Engineer: The target is the Cupin 2 conserved barrel domain-containing protein from Paracoccaceae bacterium.

Target sequence: MGLFLLCPDVHYPLHQHNALEIYYASSGTLQLQHGRKKMPFMIKSGGYSITPSNQVHSLTTSNEPCLLCYMWVSGTGTLLGPNWWWEEHKDGSWKRICWERQEDSSWAITGSEKLTKKIIDGSGDS

Starting minibinder: QLKLRVFFIGNDGNEFEVELDEDEFKIIEKVIEFPKSSKELLQKMIEIVEKASKEKKYDKRELKIALKILKYYESGKKKLKVLRRNDRAFI

Modelled complex:
Amino acid sequence: MGLFLLCPDVHYPLHQHNALEIYYASSGTLQLQHGRKKMPFMIKSGGYSITPSNQVHSLTTSNEPCLLCYMWVSGTGTLLGPNWWWEEHKDGSWKRICWERQEDSSWAITGSEKLTKKIIDGSGDS
Amino acid sequence: QLKLRVFFIGNDGNEFEVELDEDEFKIIEKVIEFPKSSKELLQKMIEIVEKASKEKKYDKRELKIALKILKYYESGKKKLKVLRRNDRAFI
């Protein structure tokens, strides 16, 4: 667990990971969206959000900075695994991009796949 | 002196850790209100997990692990620290 200081006017795109995520907003506001078709919701100072494991989610800050207390918890006892980033293409189709942490602590793309019904439902996007 | 390891998420989605010194805090403090103590944050996180544990929509195993970690910090057996640049606890 630790602190996140998010700059104003930041958009963290739709992504998912195999860890429960808890945000407590110590200061500022944060808009979250739990899926492409879900209504965005906002947490304000003193508010919190809980993002289930593998729930696709995005973050957007206002014109002010946001200070979060965060916690990541894996039921498997490890936070190792792919970090999936969802990407919309010009033709309106969607893919998710697999990012994996390398031995040198950098991130690399290791694959991509089209969003199937199984993926959409398993990511809490529906 | 309080130092925070802060994750900045850029517009490109890259994560990076930044350590803030006292002067950087003074600039940001004018716009953002920092918590008075780690005990306040820890108590809020415990309240969140306990409330979530009464709901049916979360994995109870993950919430039990979260609460166990938070109770360990609350007992004073482990102090809440600002994460340092060379710490690889983040994925």

Analyst: All structures and effects on binding discussed here are computed, not measured.

Engineer: What does G13L/N14R/R85Q do to the starting binder?

Analyst: Predicted binding is improved, making this the best design so far. Binder Arg85 has no steady target contact, whereas Gln85 rests against target Cys7, hydrogen-bonds to its backbone, and uses its own backbone to bond with target Tyr12. Binder Leu83 also gains a backbone pairing with target Leu5. Positions 13 and 14 make no lasting contact before or after, so glutamine is the likeliest contributor, though it isn't tested alone.

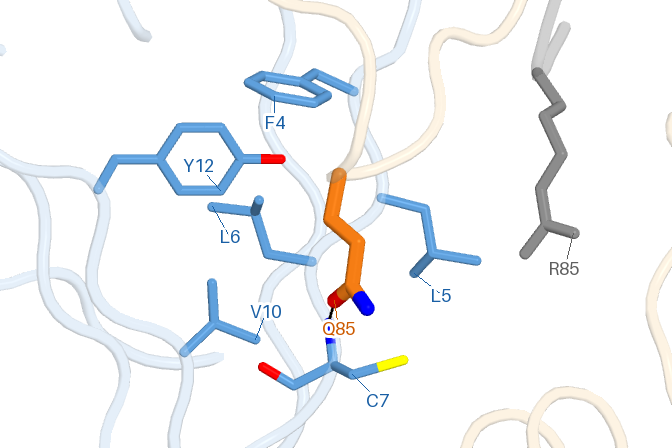
R85Q near target Cys7, Val10 and Tyr12, with the old binder overlaid on the new pose; the old side chain is gray, the new one orange and target residues blue. In every panel, a dashed line is a polar contact in that particular model; the text goes by what most predictions agree on, which may be fewer bonds.

Engineer: Building on that, what about I48F/Y73F/Q85M?

Analyst: Predicted affinity decreases sharply. The pose shifts, and binder Phe48 meets target Ile22 in place of Tyr24. Binder Phe73 still touches target Met1 but, lacking tyrosine's hydroxyl, loses the hydrogen bond to its backbone. Binder Met85 keeps none of glutamine's contacts. The lost polar bonds and the bulkier ring could both matter.

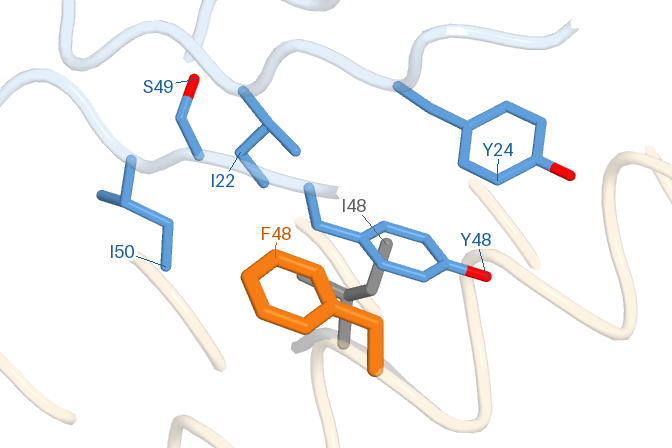
I48F with target Ile22, Tyr24, Tyr48 and Ile50.

Engineer: How does L20F/I48W/Q85Y fare?

Analyst: It is predicted to destabilize the complex greatly. Binder Phe20 makes fuller contact with target Leu5, but binder Trp48 trades target Tyr24 for Ile22, again in a shifted pose. Binder Tyr85 lies against target Phe4 without glutamine's hydrogen bonds. Aromatic rings may be too large for position 48, although both designs that try one also lose Gln85.

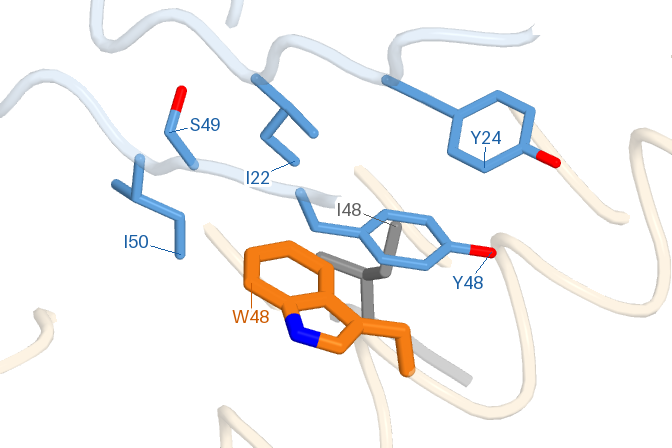
I48W with target Ile22, Tyr24, Tyr48 and Ile50.

Engineer: And L20V/M45E/R84E?

Analyst: Predicted binding is greatly reduced, and no reliable pose emerges. Beforehand, binder Met45 in helix 2 sits against target Ile22 and Cys69, while binder Leu20 and Arg84 only graze the target. Burying a charged glutamate on that nonpolar patch is a plausible cause.

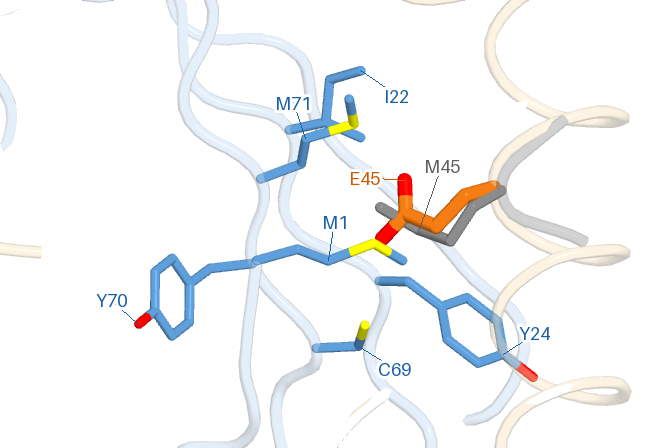
M45E with target Ile22, Tyr24, Cys69 and Met71.

Engineer: What happens with R61K/K78I/L80E?

Analyst: Predicted affinity decreases. In a binder loop, Leu80 covers target Met1 and Gly2, and Glu80 gives that up, perhaps because a carboxylate suits methionine poorly. Binder Lys61 hydrogen-bonds to the backbone of target Gly75, which arginine merely touches, and position 78 stays out of contact. The shifted pose adds contacts elsewhere but loses others.

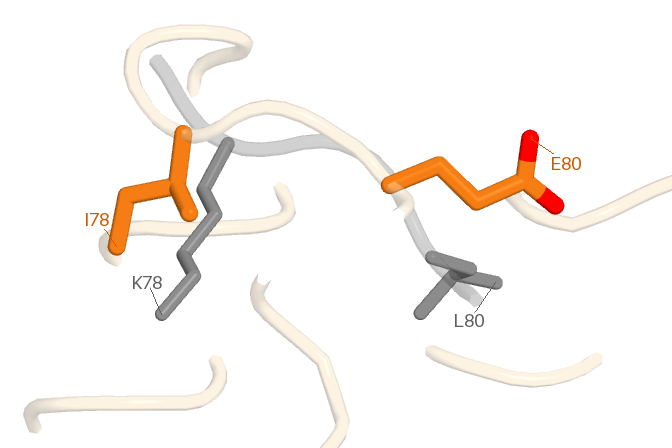
L80E and K78I, with the old binder overlaid on the new pose and no target residue near enough to draw.

Engineer: What about K26E/I32V/Q85R?

Analyst: Predicted binding is reduced. Binder Ile32, just after helix 1, fits against target Ser27, Pro65, Cys66 and Leu67. As the pose shifts, the shorter valine loses Ser27 and Cys66 and picks up target Leu5. Restoring binder Arg85 removes glutamine's hydrogen bonds, so either substitution could be responsible. Position 26 makes no steady contact.

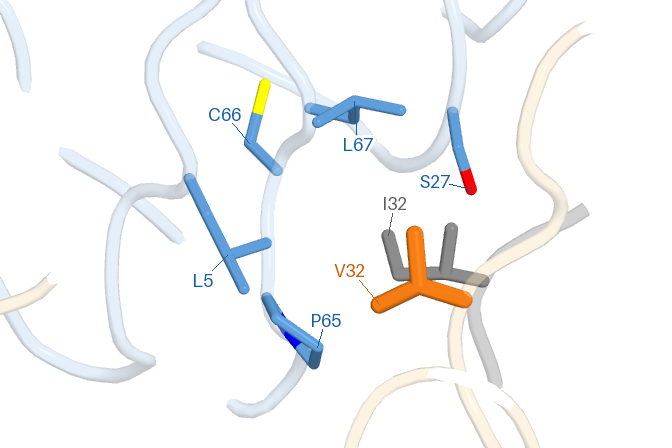
I32V with target Leu5, Ser27, Pro65, Cys66 and Leu67.

Engineer: And L63V/I69W/L83E?

Analyst: Predicted binding is essentially unchanged, and G13L/N14R/R85Q remains the best design so far. In binder helix 3, Val63 still skims target Leu20, and Trp69 meets target Met71 as isoleucine does. Binder Glu83, however, loses leucine's backbone pairing with target Leu3 and Leu5 and its packing against target Phe4, Tyr70 and Trp72. The contacts don't explain why that is tolerated.

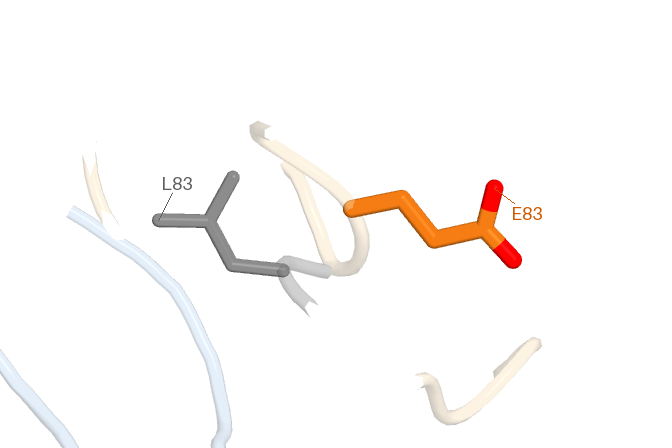
L83E, with the old binder overlaid on the new pose and no target residue near enough to draw.

Engineer: How does V31Y/A89P/I91M fare?

Analyst: Predicted affinity increases greatly, and this becomes the best design so far. Binder Tyr31 keeps valine's contact with target Pro65 and extends to Glu64. In the binder's tail, Ala89 only brushes the target, whereas Pro89 nestles against target Trp85, Trp99 and Trp107, its backbone bonding to target Tyr12 and Trp85. Binder Met91 retains target Phe4, Tyr12 and Leu59, adds Leu6, and exchanges backbone hydrogen bonds to target His15 and His17 for one to Tyr23. Proline may stiffen the tail against the aromatic rings while flexible methionine adapts to the pocket, but their contributions aren't separated.

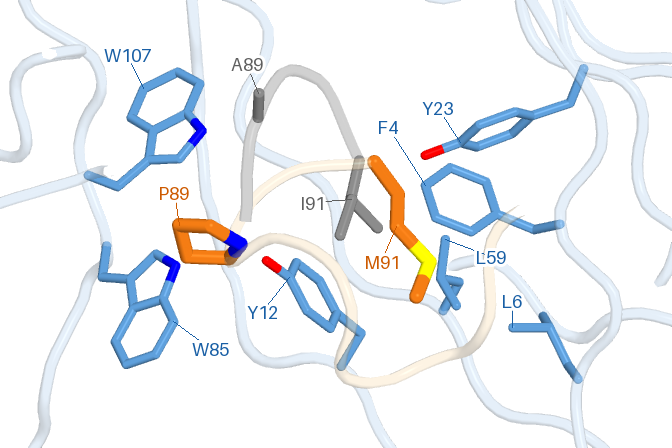
I91M and A89P with target Phe4, Leu6, Tyr12, Tyr23, Leu59, Trp85 and Trp107.

Engineer: With those carried forward, what does Y58V/L80F/F90L do?

Analyst: It is predicted to destabilize the complex strongly. Binder Val58 still touches target Ile50, and binder Phe80 still covers target Met1. The main loss is at binder Phe90, whose ring lies among target His15, Trp72, Trp84, Trp85, Trp99 and Trp107. Leucine holds no steady contact there, suggesting that this aromatic pocket prefers a broad, flat ring.

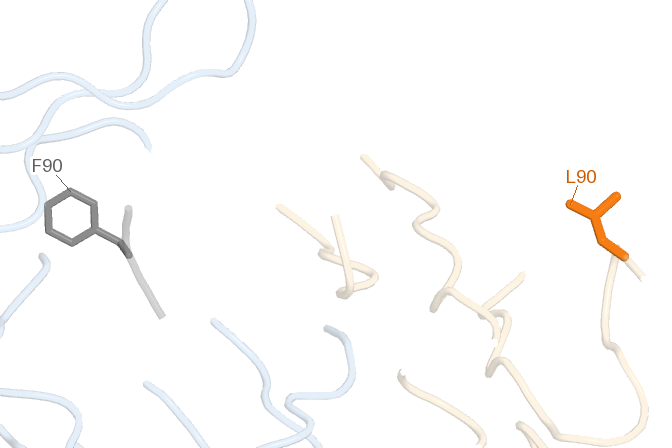
F90L, with the old binder overlaid on the new pose and no target residue near enough to draw.

Engineer: What about F7N/E29A/M91I?

Analyst: Predicted binding is greatly reduced, with no dependable pose. Of the replaced binder residues, only Met91 steadily touches the target, yet isoleucine occupies that pocket in the starting design, so the contacts explain this poorly. Losing binder Phe7 from strand 1 might weaken the binder's own fold.

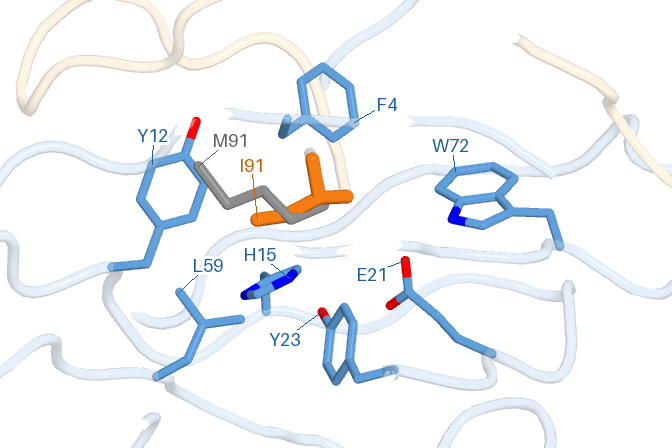
M91I with target Phe4, Tyr12, Tyr23 and Leu59.

Engineer: And N11P/K36V/R88D?

Analyst: Predicted affinity decreases steeply, and the binder can't be placed with confidence. Binder Arg88 normally leans on target Phe4 and hydrogen-bonds to target Tyr70, which a short, negative aspartate probably can't reproduce. Binder Asn11 and Lys36 lack steady contacts, though replacing them could reshape their loops.

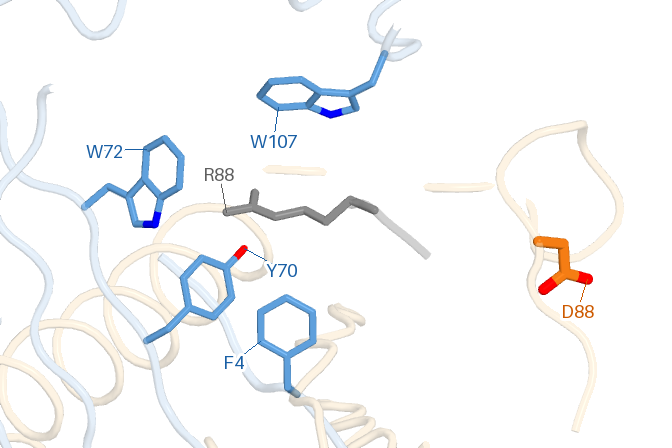
R88D overlaid on the earlier pose, with target Phe4, Tyr70, Trp72 and Trp107.

Engineer: What happens with Y31F/E33D/R61L?

Analyst: The complex is predicted to be much less stable, and its pose is uncertain. Beforehand, binder Tyr31 lies against target Glu64 and Pro65, binder Glu33 bonds through its backbone to target Ser27, and binder Arg61 hardly reaches target Gly75. Those contacts offer no clear reason for so large a loss.

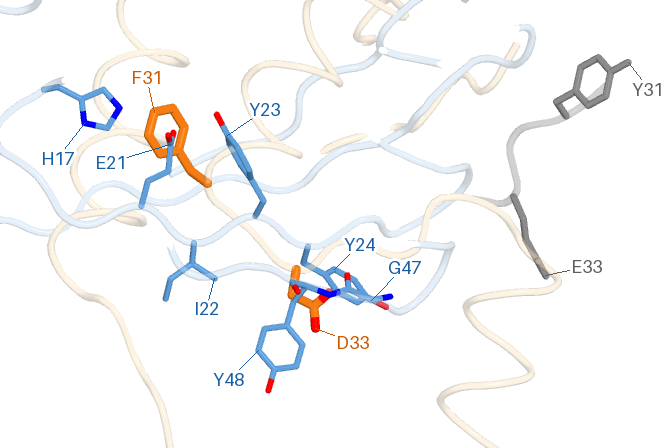
Y31F and E33D overlaid on the earlier pose, with target Ile22, Tyr23, Tyr24 and Tyr48.

Engineer: How about P35I/R61A/L83Q?

Analyst: Predicted binding is much reduced. Binder Ile35 gains target Leu3, while binder Ala61 loses a marginal contact. In binder strand 3, Gln83 hydrogen-bonds to target Tyr70 and stays paired with target Leu3, but no longer with Leu5. Since glutamate is tolerated here in an earlier design, polarity alone is an unlikely explanation. Removing the proline may contribute by rearranging its loop.

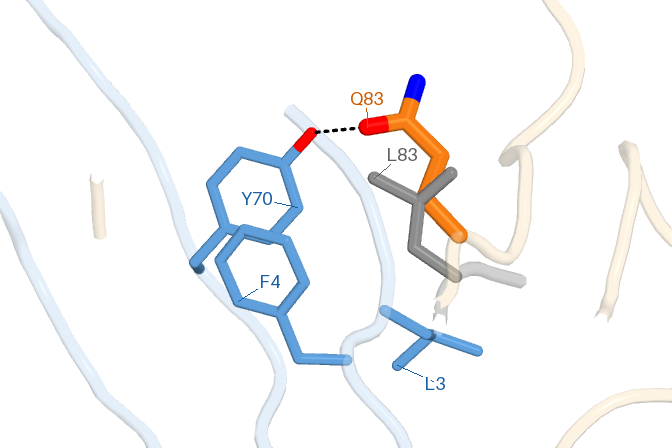
L83Q with target Leu3, Phe4 and Tyr70.

Engineer: What does V18Y/E62A/Y73L do?

Analyst: It brings a large decrease in predicted affinity. Binder Tyr18 loses valine's contact with target Leu5, and binder Leu73 loses both the packing and the hydrogen bond that tyrosine makes with target Met1. Binder Ala62 still touches target Leu20, so the other substitutions seem likelier causes.

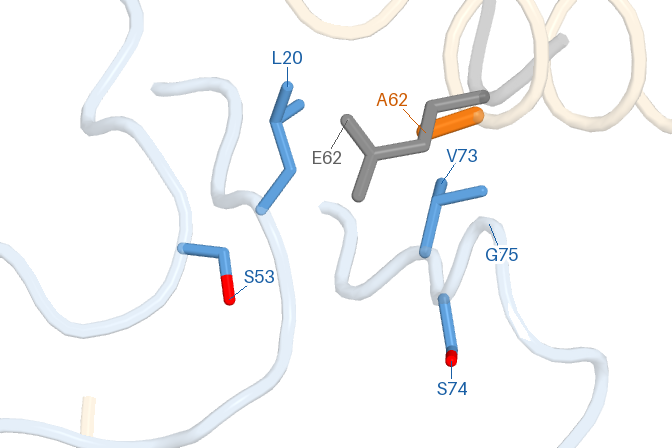
E62A with target Leu20, Ser53, Val73 and Gly75.

Engineer: And F34D/I69F/P89G?

Analyst: This design is predicted to destabilize the complex substantially. The pose shifts, binder Asp34 leaves target Leu67, and binder Gly89 loses proline's hydrogen bonds and tryptophan contacts. Binder Phe69 stays on target Met71. A charge facing leucine and a floppier tail could each be costly.

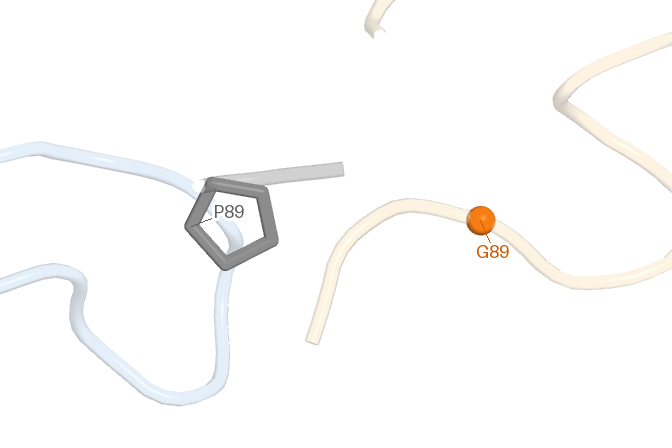
P89G, with the old binder overlaid on the new pose and no target residue near enough to draw.

Engineer: What about K44V/P89L/M91I?

Analyst: Predicted binding is sharply reduced, leaving no trustworthy pose. The design replaces binder Lys44, which lies along target Tyr24, together with Pro89 and Met91 in the binder's tail. Leucine lacks proline's rigidity and isoleucine branches close to the backbone, so the tail may fit its pocket less well.

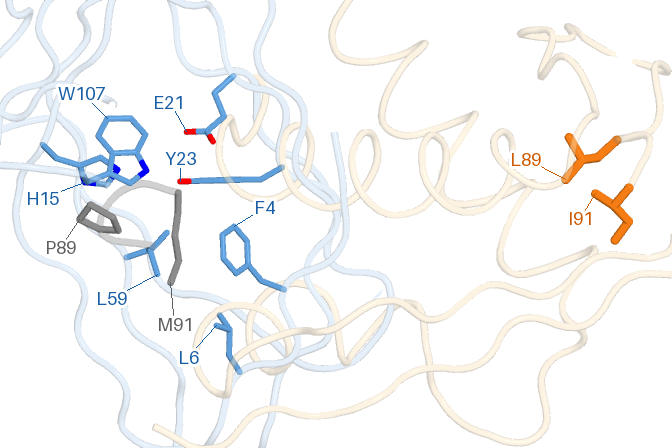
M91I and P89L overlaid on the earlier pose, with target Phe4, Leu6, Tyr23, Leu59 and Trp107.

Engineer: Which design is best overall?

Analyst: The one combining G13L/N14R/R85Q with V31Y/A89P/I91M, whose predicted binding is greatly improved over the start and whose interface is confidently modelled.

Its sequence: QLKLRVFFIGNDLREFEVELDEDEFKIIEKYIEFPKSSKELLQKMIEIVEKASKEKKYDKRELKIALKILKYYESGKKKLKVLRQNDRPFM

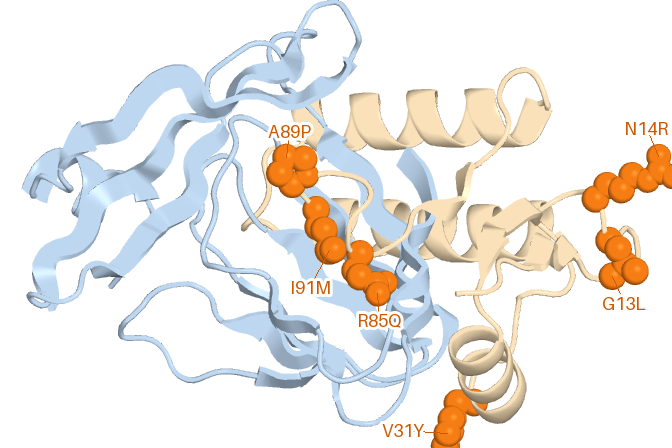
The final complex, with the target pale blue, the binder pale orange and side chains that differ from the start as orange spheres.

Engineer: So what does this target want from a binder?

Analyst: The predictions favor a binder tail that fills the target's aromatic pocket: rigid Pro89 and aromatic Phe90 against the tryptophans, and flexible, nonpolar Met91 beside target Leu6 and Leu59. Just before them, binder Gln85 and Arg88 supply hydrogen bonds to target Cys7 and Tyr70.

Elsewhere they favor mostly nonpolar coverage: binder Tyr31, Ile32 and Phe34 along target Glu64 to Leu67, binder Met45 and Ile48 around target Tyr24, and binder Tyr73, with its hydroxyl, and Leu80 at target Met1. Binder Leu83 pairs with a target strand, although one design loses this at no evident cost.

They disfavor acidic residues at binder positions 34, 45, 80 and 88, aromatic rings at 48, and replacing Gln85, Pro89, Phe90 or Met91. Because the substitutions come in groups, each of these preferences is an inference.